Nanobody variants against an Actinomycetes histidine kinase

Target, the histidine kinase or one domain of it: MIDELRRLVHGMMPAALLERGLVAATEDLVDRVPIPTDLDVDAAADRLPPAVESTAYFVVAESLANAVKHARASALAVRLGRVDGLLRIEVRDDGVGGARIGGRGLRGMADRVDALGGQLSVDSPLDQGTRIVADVPCGS

Starting nanobody: QVQLVESGGALVQPGGSLRLSCAASGFTVSGRSSRWYRQAPGKEREWVAGMSGDGDRLSYEDSVKGRFTISRDDARNTVYLQMNSLKPEDTAVYYCNVFAGRDYWGQGTQVTVSS

Co-folded model of the target and the binder:
Amino acid sequence: MIDELRRLVHGMMPAALLERGLVAATEDLVDRVPIPTDLDVDAAADRLPPAVESTAYFVVAESLANAVKHARASALAVRLGRVDGLLRIEVRDDGVGGARIGGRGLRGMADRVDALGGQLSVDSPLDQGTRIVADVPCGS
Amino acid sequence: QVQLVESGGALVQPGGSLRLSCAASGFTVSGRSSRWYRQAPGKEREWVAGMSGDGDRLSYEDSVKGRFTISRDDARNTVYLQMNSLKPEDTAVYYCNVFAGRDYWGQGTQVTVSS
């Protein structure tokens, strides 16, 4: 399971993302996670520019993989929302915390988000879980 | 309807003890991580104690270690914070947090430690 998530992140984007968009691809991804995961998506978080959707998918997939591999979490949450011309991606776990922007693939996430003019933030105090938020300009 | 309700806050003398309760409805606390936070006037809310979903990992902020104990009663669907050897610095509103697909918070219960 975790290796399959890693391969998705490092390999080809799934056909679902290209053909059915970010929401469908995210639903498929969440269904494969072996930890109870709540998904809350805004209807407006679909049919976005391809670069925005692929970056958002990468952020979700990598964040979920980190949580499964490292967090010892009992539950996860993924939110996709659109606010004021930004796509907001949030991934939250209730695990051990201690993630930092320079480790566990978070630098790669931050770099990809920054390349689109966005921002990635990580709030991961020890024993309080991890919250990753990416805001990506998505137009209009 | 999901709800967390804290209770047990009171005025107590230094050195005293209190037990806070956080009763949950609309979901079960078993299998869910639980945390207590507190907020003193004019300060940011700070983490106090946490318990993992399976109950095997307990953690405490340094200033409360050895004095506070987080626990859970699955039959009553309630999270507890036992507070011993209370100090004036423990004066705050105490909040329960449970993660169940999202973070749920209670309304808070006031603890005041004063002569």

The site comprised target strands bearing Leu76 and Arg92 and loops around Ala75, Asp94 and Asp127. The nanobody met it with all three CDR loops and part of its framework. Residues are numbered sequentially along each chain, not by an antibody scheme, and every swap was made in the nanobody. All structures and all effects on binding were computed, not measured.

1. The first variant had lysine in place of Ser33, a CDR1 residue that lay against target Asp94 and hydrogen-bonded to it. Once lysine was introduced, the predicted interaction weakened sharply. No reliable pose emerged; despite its complementary charge, lysine was probably too long for the space. The starting design remained the incumbent.

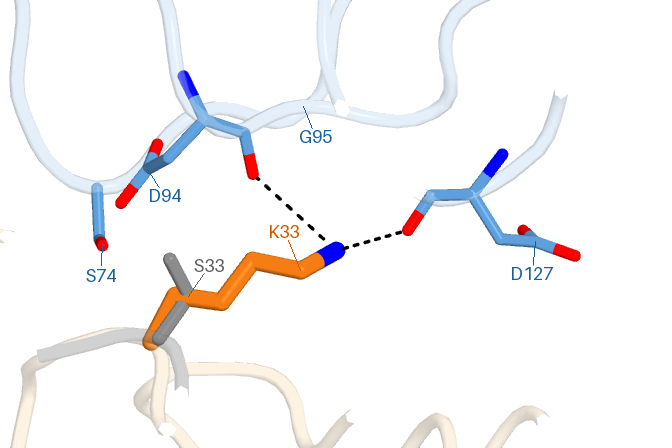
Lysine (new side chain, orange) in place of Ser33 (old, gray), with target Ser74, Asp94, Gly95 and Asp127 (blue). In every panel, a dashed line is a polar contact in that particular model; the discussion ignores those that don't recur across predictions.

2. Aspartate went in place of Phe99, whose ring reached from CDR3 onto target Ala75, Leu76, Arg92 and Asp94. As a result, computed affinity fell steeply. The complex could not be placed with confidence, which suggested that a short, charged group was no substitute for a broad nonpolar face.

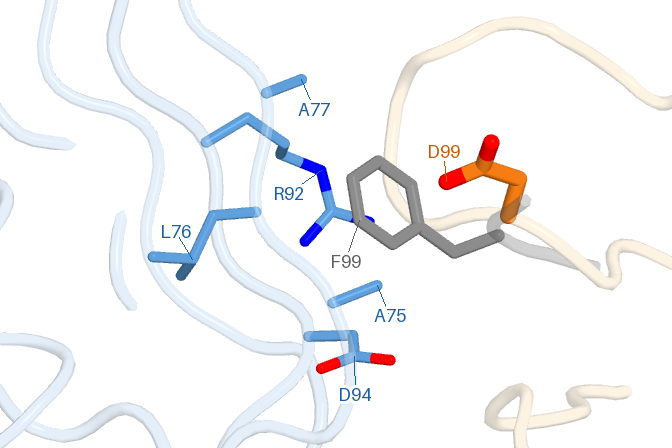
Aspartate in place of Phe99, overlaid on the earlier pose, with target Ala75, Leu76, Ala77, Arg92 and Asp94.

3. Serine was put in place of Asp103, the CDR3 residue salt-bridged to target Arg92. The mutant's modelled binding was greatly diminished. Its pose was uncertain, plausibly because a neutral hydroxyl could not replace the charge pair.

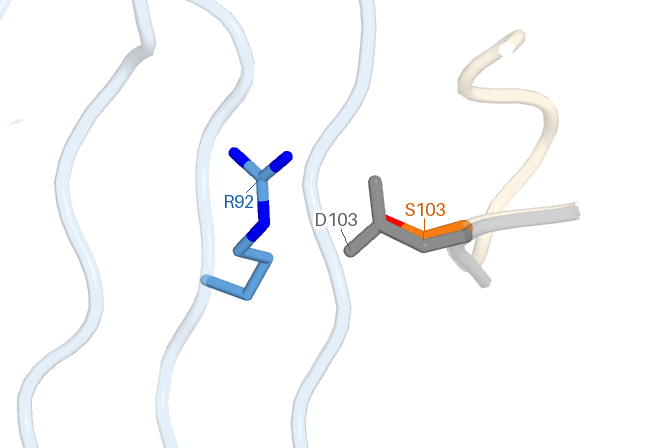
Serine in place of Asp103, overlaid on the earlier pose, with target Arg92.

4. Lysine went in place of Arg35 in CDR1. The arginine hydrogen-bonded to the target backbone at Asp94 and Asp127, leaned on Gln128 and sat near the like charge of Arg92. On evaluation, the swap hurt predicted binding. Lysine kept the Gln128 contact and the nearby positive charge but made neither backbone bond, probably for want of arginine's multiple, spread-out donors. Nanobody Gly31 gained a backbone bond to target Ser74, while framework Tyr37 and Trp47 lost contacts with target Gln128 and Asp127, respectively.

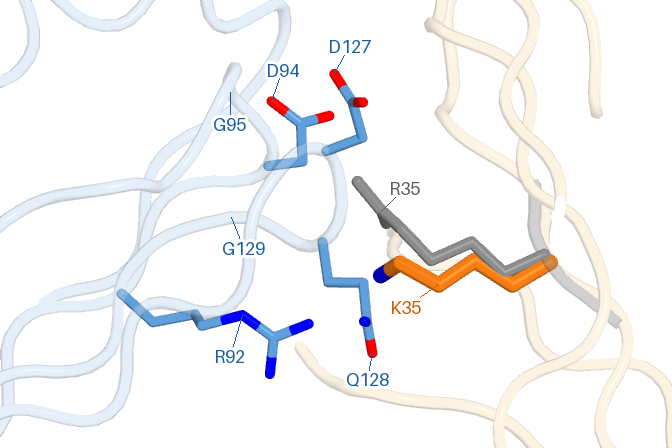
Lysine in place of Arg35, with target Arg92, Asp94, Asp127 and Gln128.

5. This variant had glycine in place of Ser59, a CDR2 residue resting against target Asp127. Once glycine was introduced, the modelled interaction became much weaker. No dependable pose was found; removing the side chain may have cost a close contact and loosened the strand.

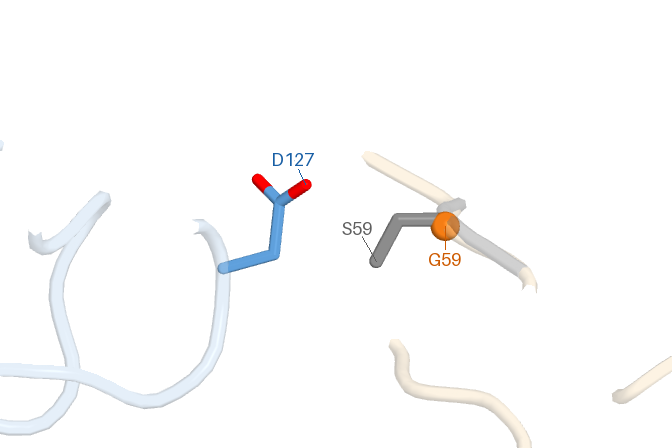
Glycine in place of Ser59, overlaid on the earlier pose, with target Asp127.

6. Leucine was tried in place of Ser59, at the same contact with target Asp127. As a result, expected affinity dropped heavily. The pose was again unresolved. Together with the glycine variant, this suggested a tight spot suited to a small polar side chain.

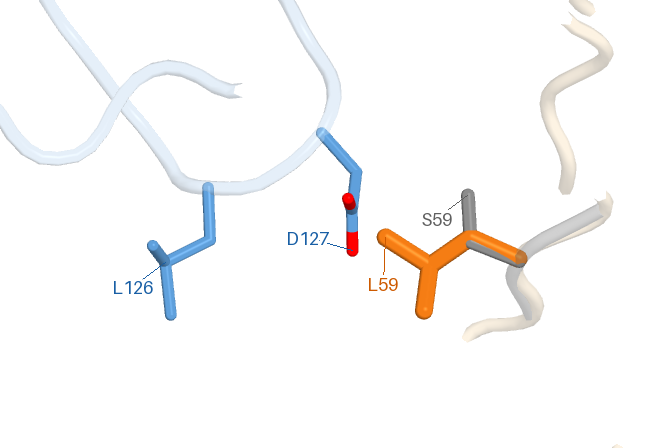
Leucine in place of Ser59, overlaid on the earlier pose, with target Leu126 and Asp127.

7. Proline went in place of Ser33, the hydrogen-bond partner of target Asp94. This mutant's predicted binding was severely diminished. No convincing complex formed. Proline donates no hydrogen bonds and restricts the backbone, and either could have been responsible.

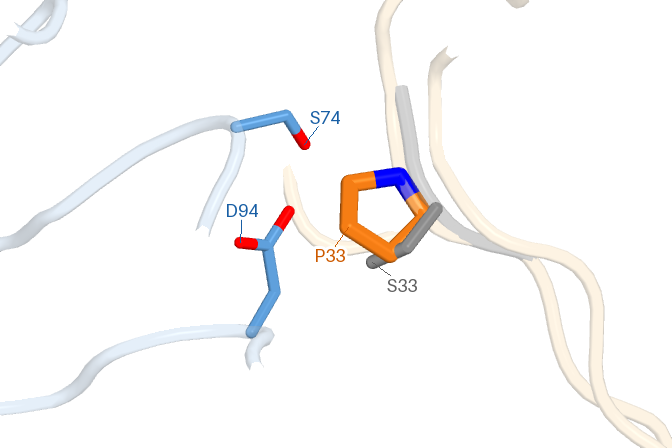
Proline in place of Ser33, overlaid on the earlier pose, with target Ser74 and Asp94.

8. Phenylalanine was put in place of Arg32, a CDR1 residue that only grazed target Ala75. When evaluated, the swap helped computed binding, and this variant became the incumbent. The ring settled against Ala75, whose methyl group likely suited a nonpolar neighbour. Nanobody Arg35 gained a bond to the backbone of target Gln128, the nanobody's Gly101 backbone bonded to target Arg79, and nanobody Arg102 formed a salt bridge with target Asp38. Some other contacts with target Asp127 and Gln128 were lost.

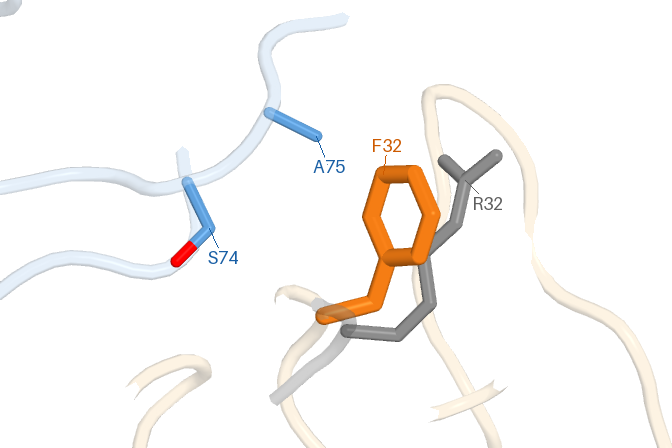
Phenylalanine in place of Arg32, with target Ser74 and Ala75.

9. Tryptophan went in place of Phe99, which now covered target Ala75, Leu76, Ala77, Arg92 and Asp94. Once it was introduced, the predicted interaction weakened. The indole kept all those neighbours and added target Asp93, but nanobody Arg35 lost its bond to the backbone of target Gln128. The larger ring may have nudged the surrounding interface out of register.

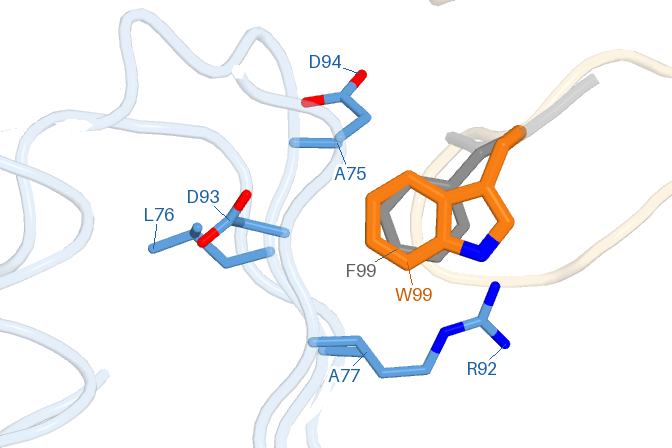
Tryptophan in place of Phe99, with target Ala75 to Ala77 and Arg92 to Asp94.

10. Asparagine was tried in place of Ser33, which still touched and bonded to target Asp94. As a result, modelled affinity increased, and the swap joined Phe32 in the incumbent. Asn33 hydrogen-bonded to the target backbone at Arg72 and Asp94, bonded through its own backbone to target Ser74, and nestled against Ser74 and Asp94. Nanobody Arg35 traded its bond to the target backbone at Gln128 for bonds at Asp94 and Gly95, and no longer sat close to target Arg92. The short amide seemed to reach just far enough to bridge two target loops.

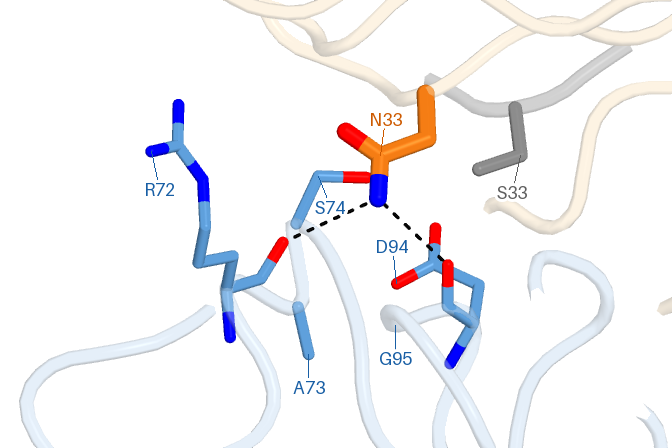
Asparagine in place of Ser33, with target Arg72, Ser74, Asp94 and Gly95.

11. Histidine went in place of Gly101 in CDR3, whose backbone bonded to target Arg79. The mutant's computed binding was far poorer. Histidine merely brushed target Asp38 and Ala75, the Arg79 bond disappeared, and nanobody Asn33 lost contacts with target Arg72 and Ser74. A side chain here probably disturbed a loop shape that glycine allowed.

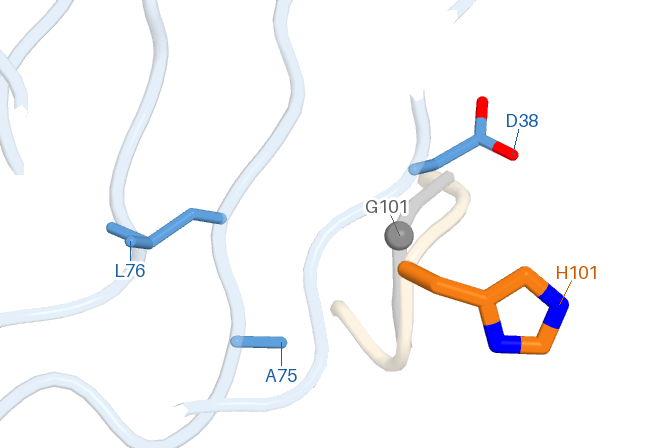
Histidine in place of Gly101, with target Asp38, Ala75 and Leu76.

12. Tyrosine was put in place of Phe99, over target Ala75 to Ala77, Arg92 and Asp94. On evaluation, the swap badly hurt predicted binding. No trustworthy pose remained. The only addition was a hydroxyl, which may have found neither room nor a bonding partner.

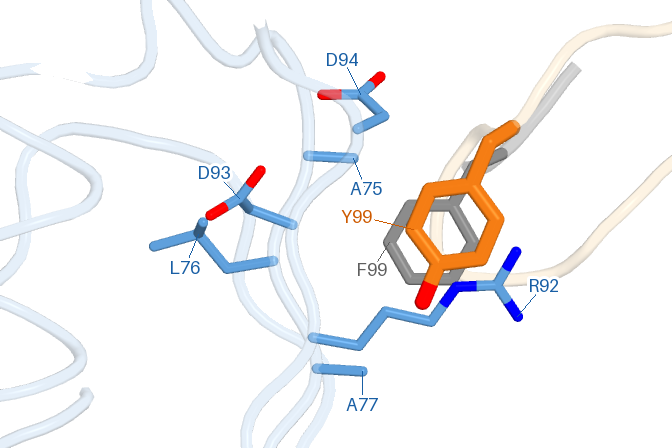
Tyrosine in place of Phe99, with target Ala75 to Ala77 and Arg92 to Asp94.

13. Glutamine went in place of Arg35, which in the incumbent bonded to the target backbone at Asp94, Gly95 and Asp127 and lay against Gln128. Once glutamine was introduced, the computed interaction weakened greatly. It bonded only to the backbone of target Gln128, and the nanobody shifted, its Phe32 leaving target Ser74 and Ala75. The shorter, neutral side chain apparently could not tie the two loops together.

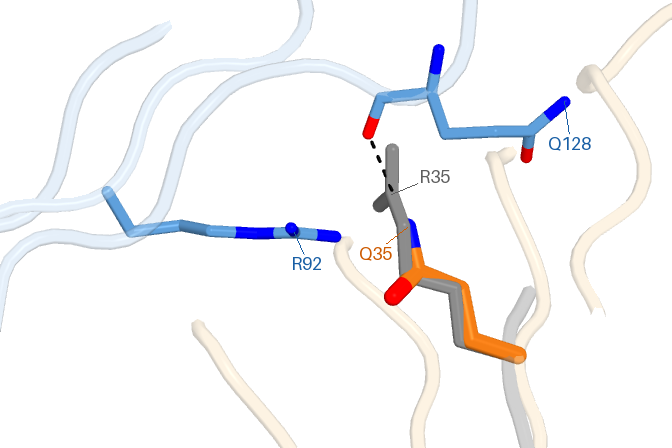
Glutamine in place of Arg35, with the old nanobody overlaid on the new pose beside target Arg92 and Gln128.

14. This variant had arginine in place of Asn33, which linked target Arg72, Ser74 and Asp94. As a result, predicted affinity decreased sharply. The binding mode was uncertain, as it had been with lysine, consistent with too little room for a long cationic side chain.

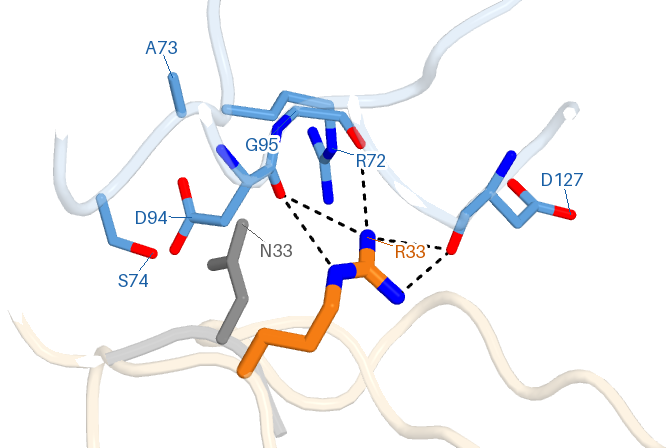
Arginine in place of Asn33, with target Arg72, Ser74, Asp94 and Asp127.

15. Valine was tried in place of Gly101, the backbone partner of target Arg79. Modelled binding of the mutant was much diminished. No pose was well supported. Like histidine, the branched side chain may have crowded the loop or prevented its turn.

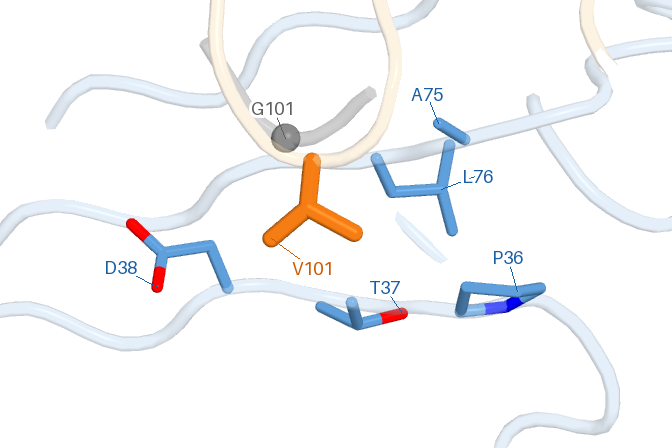
Valine in place of Gly101, with target Pro36, Asp38, Ala75 and Leu76.

16. Leucine went in place of Phe99, the ring spanning target Ala75 to Ala77, Arg92 and Asp94. When evaluated, this swap hurt expected binding severely. Leucine touched target Ala75, Asp93 and Asp94 but missed Leu76, Ala77 and Arg92, implying that the patch needed a flat ring's reach as well as hydrophobicity.

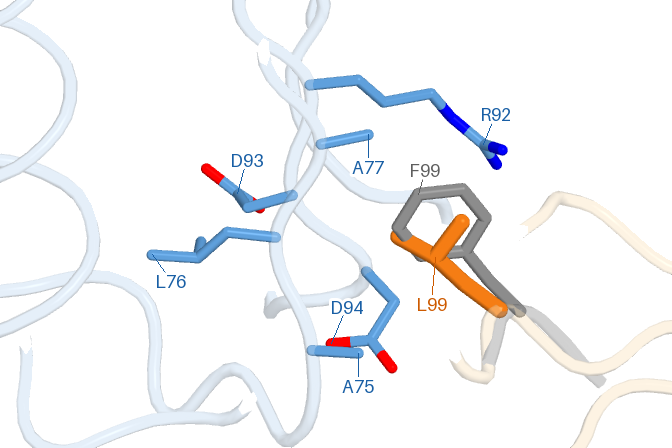
Leucine in place of Phe99, with target Ala75 to Ala77 and Arg92 to Asp94.

17. Leucine was put in place of Phe32, which lay against target Ser74 and Ala75. Once it was introduced, the predicted interaction persisted essentially unaltered, and the incumbent kept phenylalanine. Leucine retained only the Ser74 contact, so neither an aromatic ring nor contact with Ala75 appeared essential here.

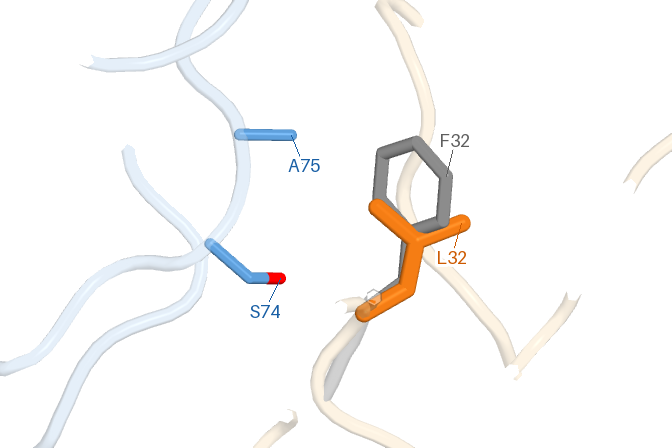
Leucine in place of Phe32, with target Ser74 and Ala75.

18. Leucine went in place of Ala100, a CDR3 residue in marginal contact with target Ala75. As a result, computed affinity increased, and the variant became the incumbent. Leucine also only skimmed Ala75, so the contacts did not explain the gain.

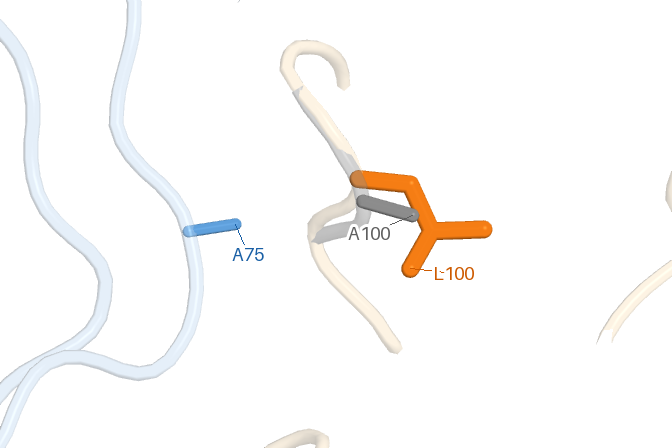
Leucine in place of Ala100, with target Ala75.

The best design overall carried Phe32, Asn33 and Leu100. Its interface was modelled with confidence, and it was predicted to bind far better than the starting nanobody.

Final nanobody: QVQLVESGGALVQPGGSLRLSCAASGFTVSGFNSRWYRQAPGKEREWVAGMSGDGDRLSYEDSVKGRFTISRDDARNTVYLQMNSLKPEDTAVYYCNVFLGRDYWGQGTQVTVSS

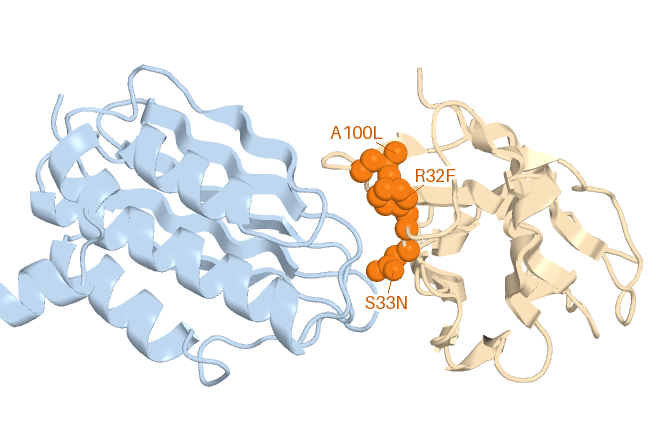
The final complex, with the target pale blue, the nanobody pale orange and the side chains changed from the start as orange spheres.

The predictions favored a binder that hydrogen-bonded to the backbone of the target's loops and fitted closely over the neighbouring strands. Nanobody Asn33 supplied a compact amide between target Arg72 and Asp94, while nanobody Arg35 offered the reach and donors to span target Asp94, Gly95 and Asp127. Position 99 did best with a plain phenyl ring over target Ala75 to Ala77 and Arg92.

Around this core, the preferred nanobody residues were an acid at 103 for target Arg92, a small polar serine at 59 against target Asp127, and glycine at 101. Position 32 accepted either nonpolar residue tried, and 100 preferred leucine to alanine. Nanobody Asp54 and Arg57 formed salt bridges with target Arg72 and Asp127, respectively, and framework Trp47 rested on target Asp127 and Gln128, but none of these three was varied.

The predictions argued against long cations or proline at nanobody position 33, lysine or glutamine at 35, removing or enlarging the side chain at 59, adding bulk at 101, losing the charge at 103, and even close relatives of phenylalanine at 99.